Changing a minibinder against a hemerythrin family protein

The binder covers a largely helical surface of a hemerythrin family protein from Solidesulfovibrio magneticus. Loops border this surface, and it presents a mixture of hydrophobic, polar and charged side chains.

The target sequence is: MPIAQWDDYLSVGHSKIDSQHERLFVCINKLQDSIEKEYFLGDLRVLLVDLYRYARYHFSEEESLMRSSGYPMLNEHISSHNDFLVSIDRFIVDERLDSMSLRVDVITFLVTWIMNHIPYVDQNFFMYLKSQEI

The binder, a 90-residue miniprotein, starts as: QNLIEEILELLRYFRELMRELPEKGKNPSQEDAESIVRIFIDAVRRTSEVEEAIEYFIEDIKEEFPENEDLVDFITQFSEDFLRDREEAQ

The two are predicted to dock like this:
């Protein structure tokens, strides 16, 4: 059973951003599959580098929307995005690379970060954006 | 393998908890949600055993949010229900 199942409550009401969030879930599900099957599905470093690059792109899209709207909490949101990227960088250089214990730490981080960030942090911005439309 | 199953079950627990919080009108602030995440990660790092990790999590939630009885009561009841359902499924 996939841990990172997309659910309508995760939608922020923006089709492009929602699609990007769903792609982050694909990364989590790939990691879960590698853990459950005990097969090496690929280099964990490759997965983390791809995740880092995609997350930077996604964060840039969100921050651009926030900047253009004058979102008051822009700097706090940027800080959260930077903390995520720092954490991924730390995993990439972890001496345990491609071990089961590191895979568990990575999936724990990703799941807990996403389940906080999307419904509580991103949702606040998109509610602000909708309030500006009137 | 059993370790893996315990970790994945703990992550499922947390996913459902965070899903339920806004629906039950407990909608924590962004800062409070970040604290809840940190506390959960710390609990999982102390032990991967589901019942023990959830007990550590509840204890630390009570210490972090002493003035928010509604949040603490919800998390406690949610956790008791989760653990009961887990036992019955076995």
């Amino acid at each position: 059973m996939p841990i990172a199942q997309w659910d309508d409550y995760l939608s922020v009401g923006h089709s492009k951003i929602d699609s990007q969030h769903e792609r982050l879930f694909v990364c989590i599900n790939k990691l879960q599959d590698s853990i459950e099957k005990e097969y090496f599905l690929g280099d964990l470093r490759v997965l983390l580098v791809d995740l880092y690059r995609y997350a930077r792109y996604h964060f840039s899209e969100e921050e651009s929307l926030m900047r253009s709207s004058g979102y008051p909490m822009l700097n706090e949101h940027i800080s959260s995005h930077n903390d995520f990227l720092v954490s991924i960088d730390r995993f990439i250089v972890d001496e345990r690379l491609d071990s089961m214990s590191l895979r568990v730490d990575v999936i724990t981080f990703l799941v807990t970060w996403i389940m906080n960030h999307i419904p509580y942090v991103d949702q606040n911005f998109f509610m602000y954006l909708k309030s500006q439309e009137i | 393998q059993n370790l893996i199953e315990e970790i994945l079950e703990l992550l499922r627990y947390f996913r459902e908890l965070m899903r339920e919080l806004p629906e039950k009108g407990k909608n924590p602030s962004q800062e409070d949600a970040e604290s809840i995440v940190r506390i959960f990660i710390d609990a999982v790092r102390r032990t991967s055993e589901v019942e023990e990790a959830i007990e550590y999590f509840i204890e630390d939630i009570k210490e972090e949010f002493p003035e928010n009885e509604d949040l603490v009561d919800f998390i406690t009841q949610f956790s008791e229900d989760f653990l009961r359902d887990r036992e019955e499924a076995q």

All structures and binding outcomes below come from computer prediction, and none has been measured. Each mutant is compared with the parent sequence, meaning the best design up to that point. At the outset, the prediction cannot place the binder on the target with confidence.

The first mutant carries Ala33→Asp in the binder's second helix, and it comes out behind in the prediction. The change trades a methyl group for a carboxylate. Neither version docks reliably, so no contact accounts for the difference.

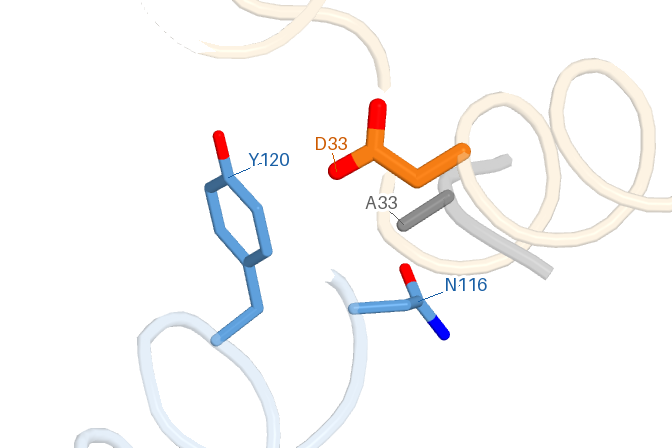
Ala33→Asp near target Asn116 and Tyr120, with the old side chain in gray, the new one in orange and target residues in blue. Throughout, dashed lines are the polar contacts of just the one model drawn; the text goes by what most predictions agree on, which may be fewer bonds.

With Leu8→Ser in the first helix, predicted binding is reduced. Serine offers less hydrophobic surface and favors a helix less than leucine does. Either could matter, but the binder's placement remains uncertain.

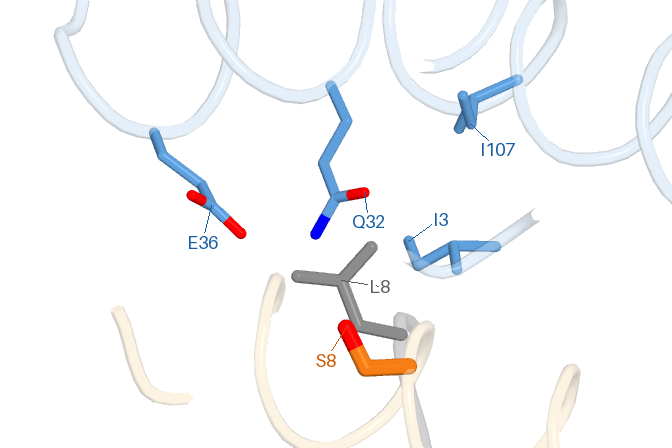
Leu8→Ser with target Ile3, Gln32, Glu36 and Ile107.

The next mutant combines Ile4→Val and Pro22→Asp in the first helix with Glu34→Leu in the second. Computed binding goes down. There is still no dependable interface to inspect, and the three effects cannot be separated.

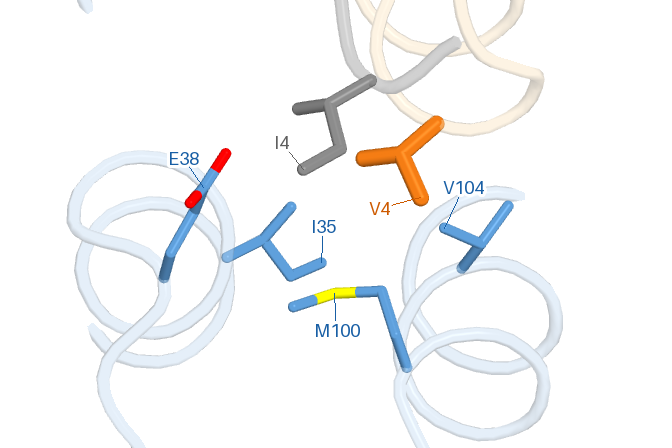
Ile4→Val with target Ile35, Glu38, Met100 and Val104.

For Leu11→Val with Leu21→Ala, both in the first helix, predicted affinity decreases. Both changes shorten hydrophobic side chains, which might weaken packing within the binder or against the target. Without a settled pose, this is only a guess.

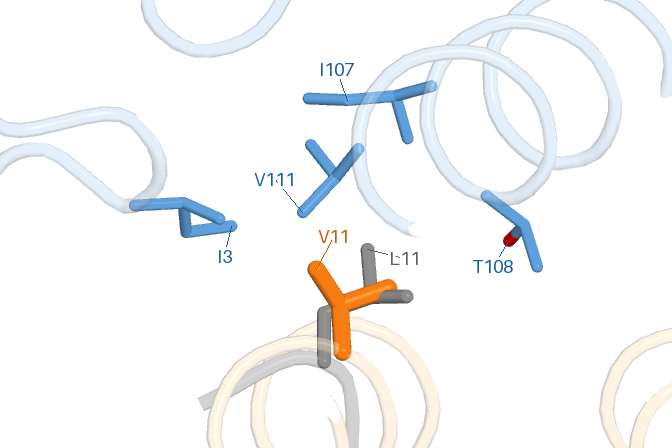
Leu11→Val with target Ile3, Ile107, Thr108 and Val111.

Leu11→Tyr and Arg15→Phe put aromatic rings on successive turns of the first helix, and the mutant comes out behind in the prediction. The extra bulk yields no reliable docking, so the parent sequence is still the starting design.

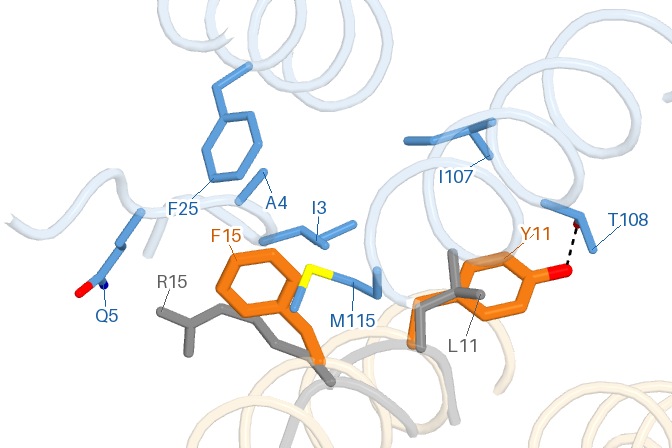
Leu11→Tyr and Arg15→Phe with target residues including Ile3, Ile107, Thr108 and Met115.

With Ala33→Gly in the second helix, predicted binding is greatly improved. The binder now takes up a defined position, in which Gly33 only grazes target Asn116. Glycine usually destabilizes a helix, but having no side chain may let this one approach the target closely. A shortage of room would also fit the result with the larger aspartate. This mutant becomes the parent sequence.

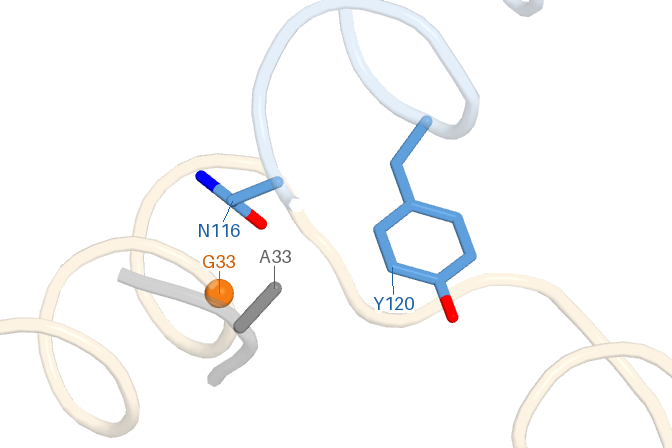
Ala33→Gly with target Asn116 and Tyr120.

When the first helix carries Arg15→Gln, computed binding goes down. Arginine hydrogen-bonds to the backbone of target Ile3 and lies against both Ile3 and Met115. Glutamine keeps the hydrogen bond and the Met115 contact but no longer packs with Ile3, and binder Phe14 also loses Met115. Arginine's length therefore seems to count along with its polar tip.

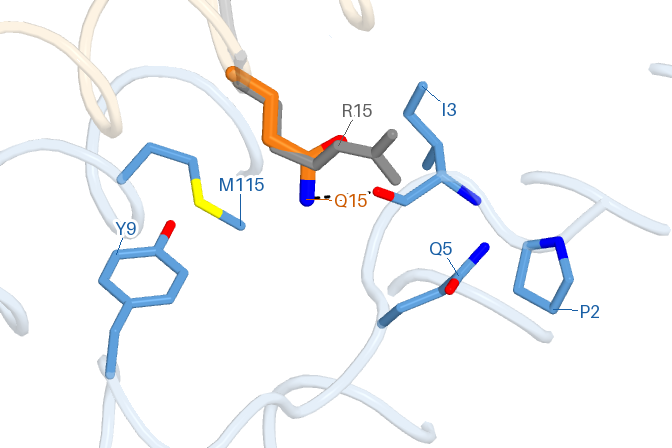
Arg15→Gln with target Pro2, Ile3, Gln5, Tyr9 and Met115.

Pairing Phe14→Leu in the first helix with Glu34→Leu in the second sharply decreases predicted affinity. In the parent sequence, Phe14 rests on target Thr112 and Met115, while Glu34 lightly brushes Ser80 and Asn116. The mutant no longer docks reliably. Losing the ring, losing the acid or both could be responsible.

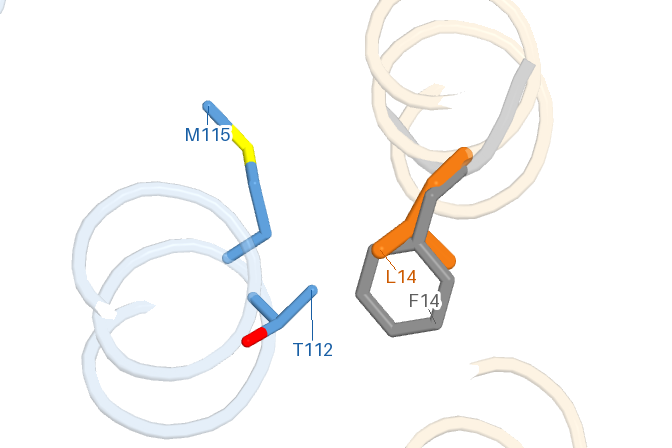
Phe14→Leu with target Thr112 and Met115.

With Ile4→Phe near the start of the first helix, predicted affinity increases. Isoleucine contacts target Ile35 and Met100. Phenylalanine gives up Met100 but spreads across Gln32, Ile35, Glu36, Val104 and Ile107, suggesting that a broad ring covers this partly hydrophobic patch better. Nearby, binder Leu8 shifts from target Ile3 to Gln32, and binder Arg12 picks up Ile3. Phe4 is carried forward.

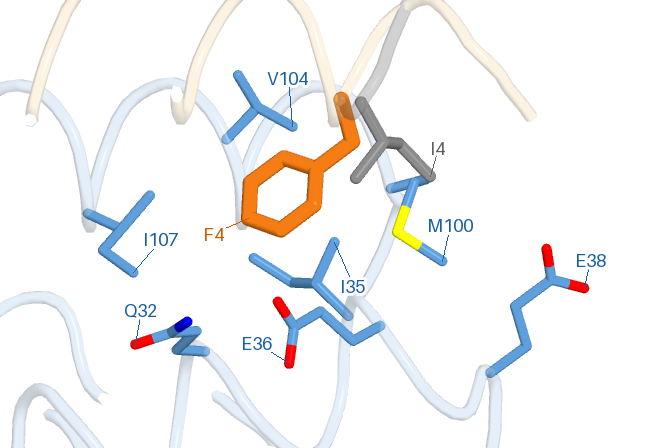
Ile4→Phe with target residues including Gln32, Ile35, Glu36, Val104 and Ile107.

The mutant with Val37→Ile in the second helix comes out far behind in the prediction. Valine sits against target Thr112 and Asn116, whereas with isoleucine the binder's placement becomes uncertain. The side chain grows by just one carbon, which suggests a tight fit here, one helical turn from Gly33.

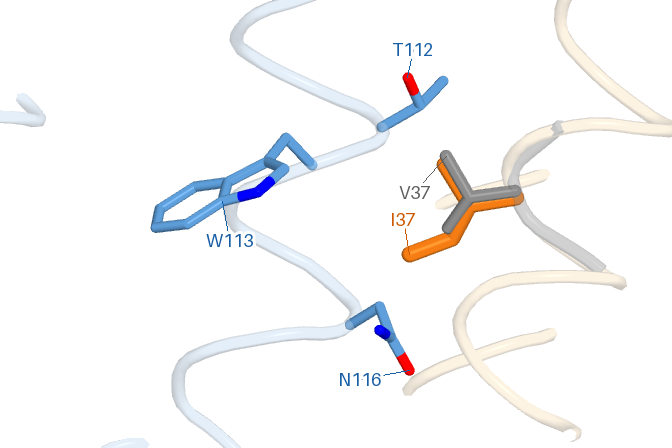
Val37→Ile, laid onto the parent sequence's pose, with target Thr112, Trp113 and Asn116.

Further along the second helix, Arg45→Tyr sends computed binding steeply down. Arginine makes only a glancing contact with target Asp105. Tyrosine forms a hydrogen bond to it, while binder Phe4 loses target Gln32. These contacts do not explain so large a drop, though removing a positive charge beside an aspartate may contribute.

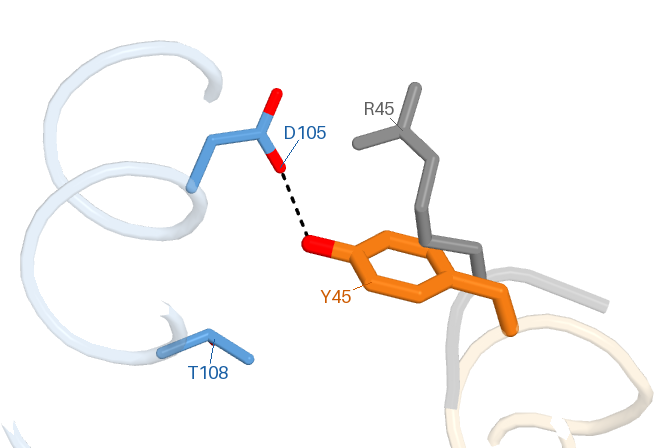
Arg45→Tyr with target Asp105 and Thr108.

For Ile41→Val, also in the second helix, predicted binding is reduced. Isoleucine reaches target Phe109 and Thr112, but valine reaches only Thr112. The shorter side chain probably leaves this stretch of the target helix less well covered.

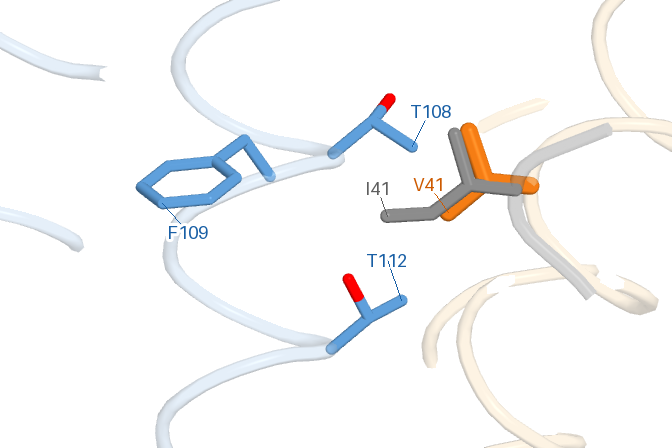
Ile41→Val with target Thr108, Phe109 and Thr112.

Pro22→Lys in the first helix and Glu34→Asp in the second together come out ahead in the prediction. Proline's only partner is target Tyr120. Lysine lies along Pro119 and Tyr120, hydrogen-bonds to the Pro119 backbone and to Gln123, and makes a further hydrogen bond with Tyr120 that involves backbone. A long, flexible donor seems suited to this loop. Meanwhile, the shorter acid at position 34 hydrogen-bonds to target Asn116 in place of Ser80. Binder Arg12 and Asn27 lose their contacts with target Ile3 and Tyr120, respectively. Both changes are kept, and neither can be credited alone.

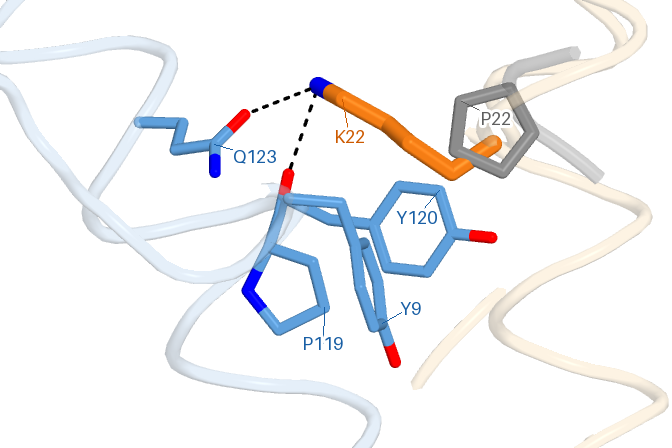
Pro22→Lys with target Tyr9, Pro119, Tyr120 and Gln123.

Another mutant has Leu3→Met and Arg19→Lys in the first helix and Ile41→Lys in the second. Computed binding goes up. Met3 reaches target Met100, where leucine had no lasting partner. Lys19 preserves arginine's salt bridge to Asp7 and its contact with Tyr9, and also lies against Asp7. Lys41 rests on Thr108, whereas isoleucine in the current parent sequence rests on Thr112.

Elsewhere, binder Arg45 gains a salt bridge to target Asp105, Arg15 meets Gln5, and Asn27 regains Tyr120. Binder Phe4 loses Gln32 and Val104, and Gln30 loses a hydrogen bond to the backbone of target Glu76. The gain belongs to the three changes as a set, and all enter the parent sequence.

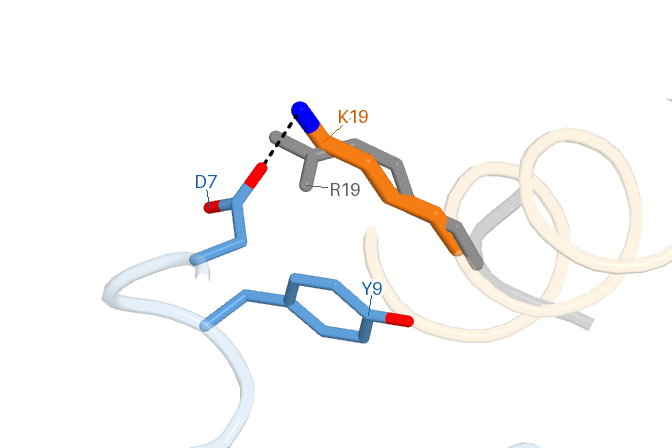
Arg19→Lys with target Asp7 and Tyr9.

With Phe14→Ile in the first helix, predicted affinity decreases. The ring spans target Thr112 and Met115, but isoleucine only skims Thr112, and binder Asn27 loses Tyr120. Since this change comes alone, it shows that hydrophobic character is not sufficient here. The ring's reach and flat shape probably matter too.

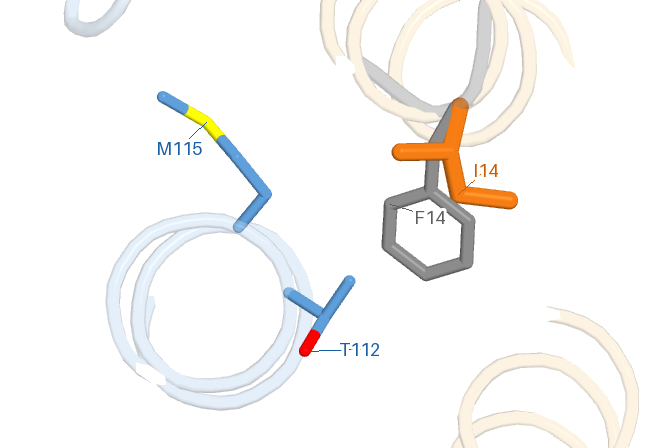
Phe14→Ile with target Thr112 and Met115.

Combining Phe14→Ile with Asn27→Phe in the connecting loop and Gln30→Leu in the second helix greatly reduces predicted binding. Ile14 again makes only faint contact with target Thr112. Phe27 finds no steady partner where asparagine met Tyr120, although Leu30 adds Tyr120 to glutamine's contact with Val121. Binder Phe4 also loses target Ile107. The drop exceeds that of Phe14→Ile alone, so one or both of the added changes probably cost something too.

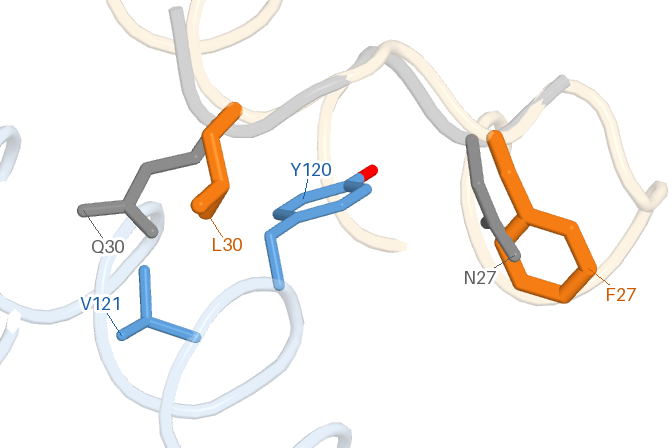
Gln30→Leu and Asn27→Phe with target Tyr120 and Val121.

The mutant with Phe14→Glu in the first helix and Asn27→Arg in the loop comes out behind in the prediction. Glu14 keeps target Thr112 but loses Met115. Arg27 retains Tyr120 and adds a hydrogen bond to Asn116, while binder Lys19 no longer packs against Asp7. Loss of the ring is a plausible cause, in line with the other position 14 mutants, though the pair is not separated.

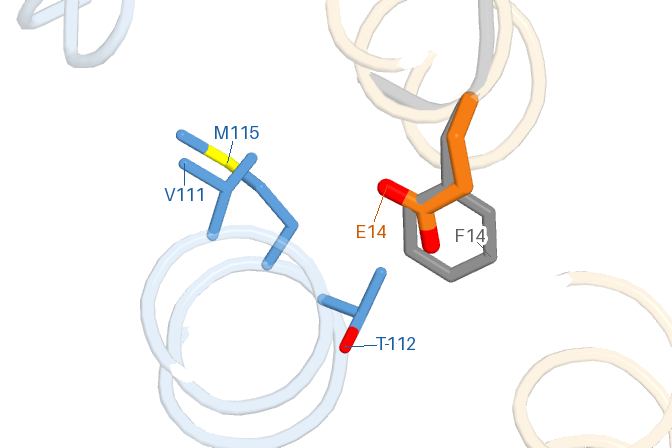
Phe14→Glu with target Val111, Thr112 and Met115.

For Tyr13→Phe in the first helix, predicted binding is essentially unchanged. Neither ring makes lasting contact with the target, so the hydroxyl appears dispensable. Binder Asn27 loses target Tyr120 at no evident cost. The parent sequence keeps Tyr13.

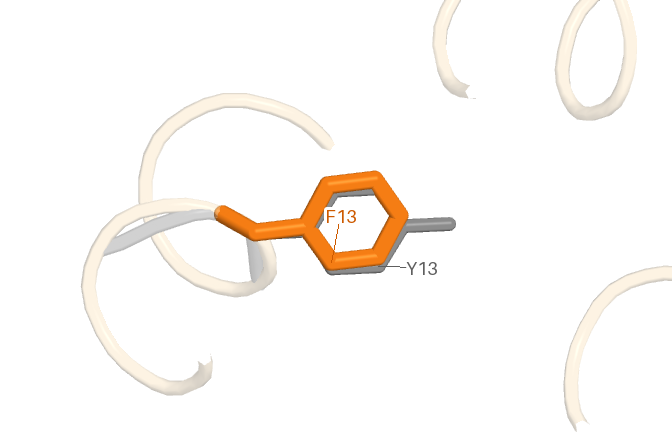
Tyr13→Phe, with no target residue close enough to be drawn.

Phe4→Tyr, in the same helix, leaves computed binding about level. Both rings contact target Ile35 and Glu36, and tyrosine gains a hydrogen bond to Glu36 while losing Ile107. Binder Met3 also loses Met100, and Leu8 loses Gln32 and Glu36. The new bond may simply offset the lost packing. Phe4 stays.

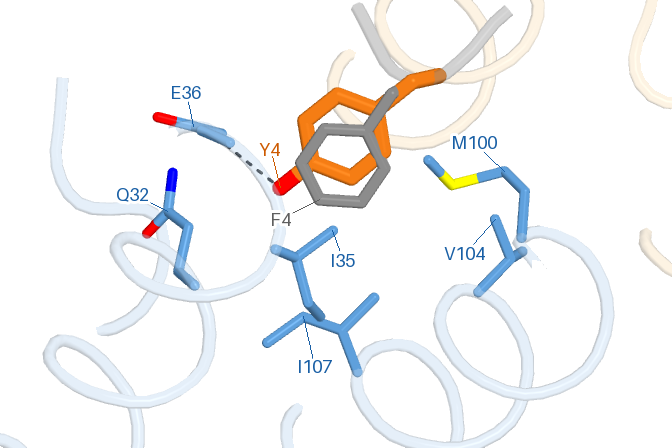
Phe4→Tyr with target residues including Ile35, Glu36, Met100 and Ile107.

The best design overall carries Leu3→Met, Ile4→Phe, Arg19→Lys, Pro22→Lys, Ala33→Gly, Glu34→Asp and Ile41→Lys. It comes out far ahead of the starting design in the prediction, and its interface is modelled with confidence.

Its sequence is: QNMFEEILELLRYFRELMKELKEKGKNPSQEDGDSIVRIFKDAVRRTSEVEEAIEYFIEDIKEEFPENEDLVDFITQFSEDFLRDREEAQ

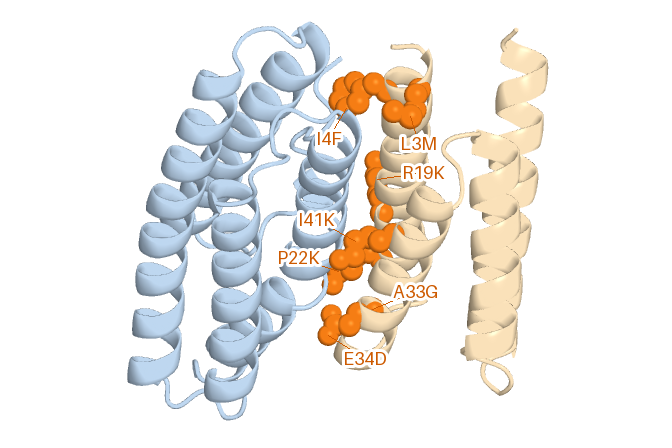
The final complex, with the target in pale blue, the binder in pale orange and side chains that differ from the start as orange spheres.

Against this target, the predictions favor a hydrophobic face along the binder's first helix. It needs an aromatic ring at position 4, beside target Ile35 and Glu36, and phenylalanine at 14, across Thr112 and Met115. Binder Met3, Ile7, Leu8 and Leu11 complete this face, with Leu11 lying among target Ile3, Ile107, Thr108 and Val111. Long, positively charged side chains suit the target's loops: Arg15 at Ile3, Lys19 at Asp7 and Lys22 at Pro119 and Tyr120, although the lysines are tested only alongside other changes.

On the second helix, the predictions favor small residues near target Thr112 and Asn116, with glycine at 33 and valine at 37. Asp34 supplies a hydrogen bond to Asn116, Lys41 lies against Thr108, and Arg45 pairs with Asp105. They disfavor added bulk at 33 or 37, shortening Arg15 to glutamine, valine at 41, tyrosine at 45 and loss of the ring at 14. An extra hydrogen bond does not by itself ensure better predicted binding, particularly when packing is lost with it.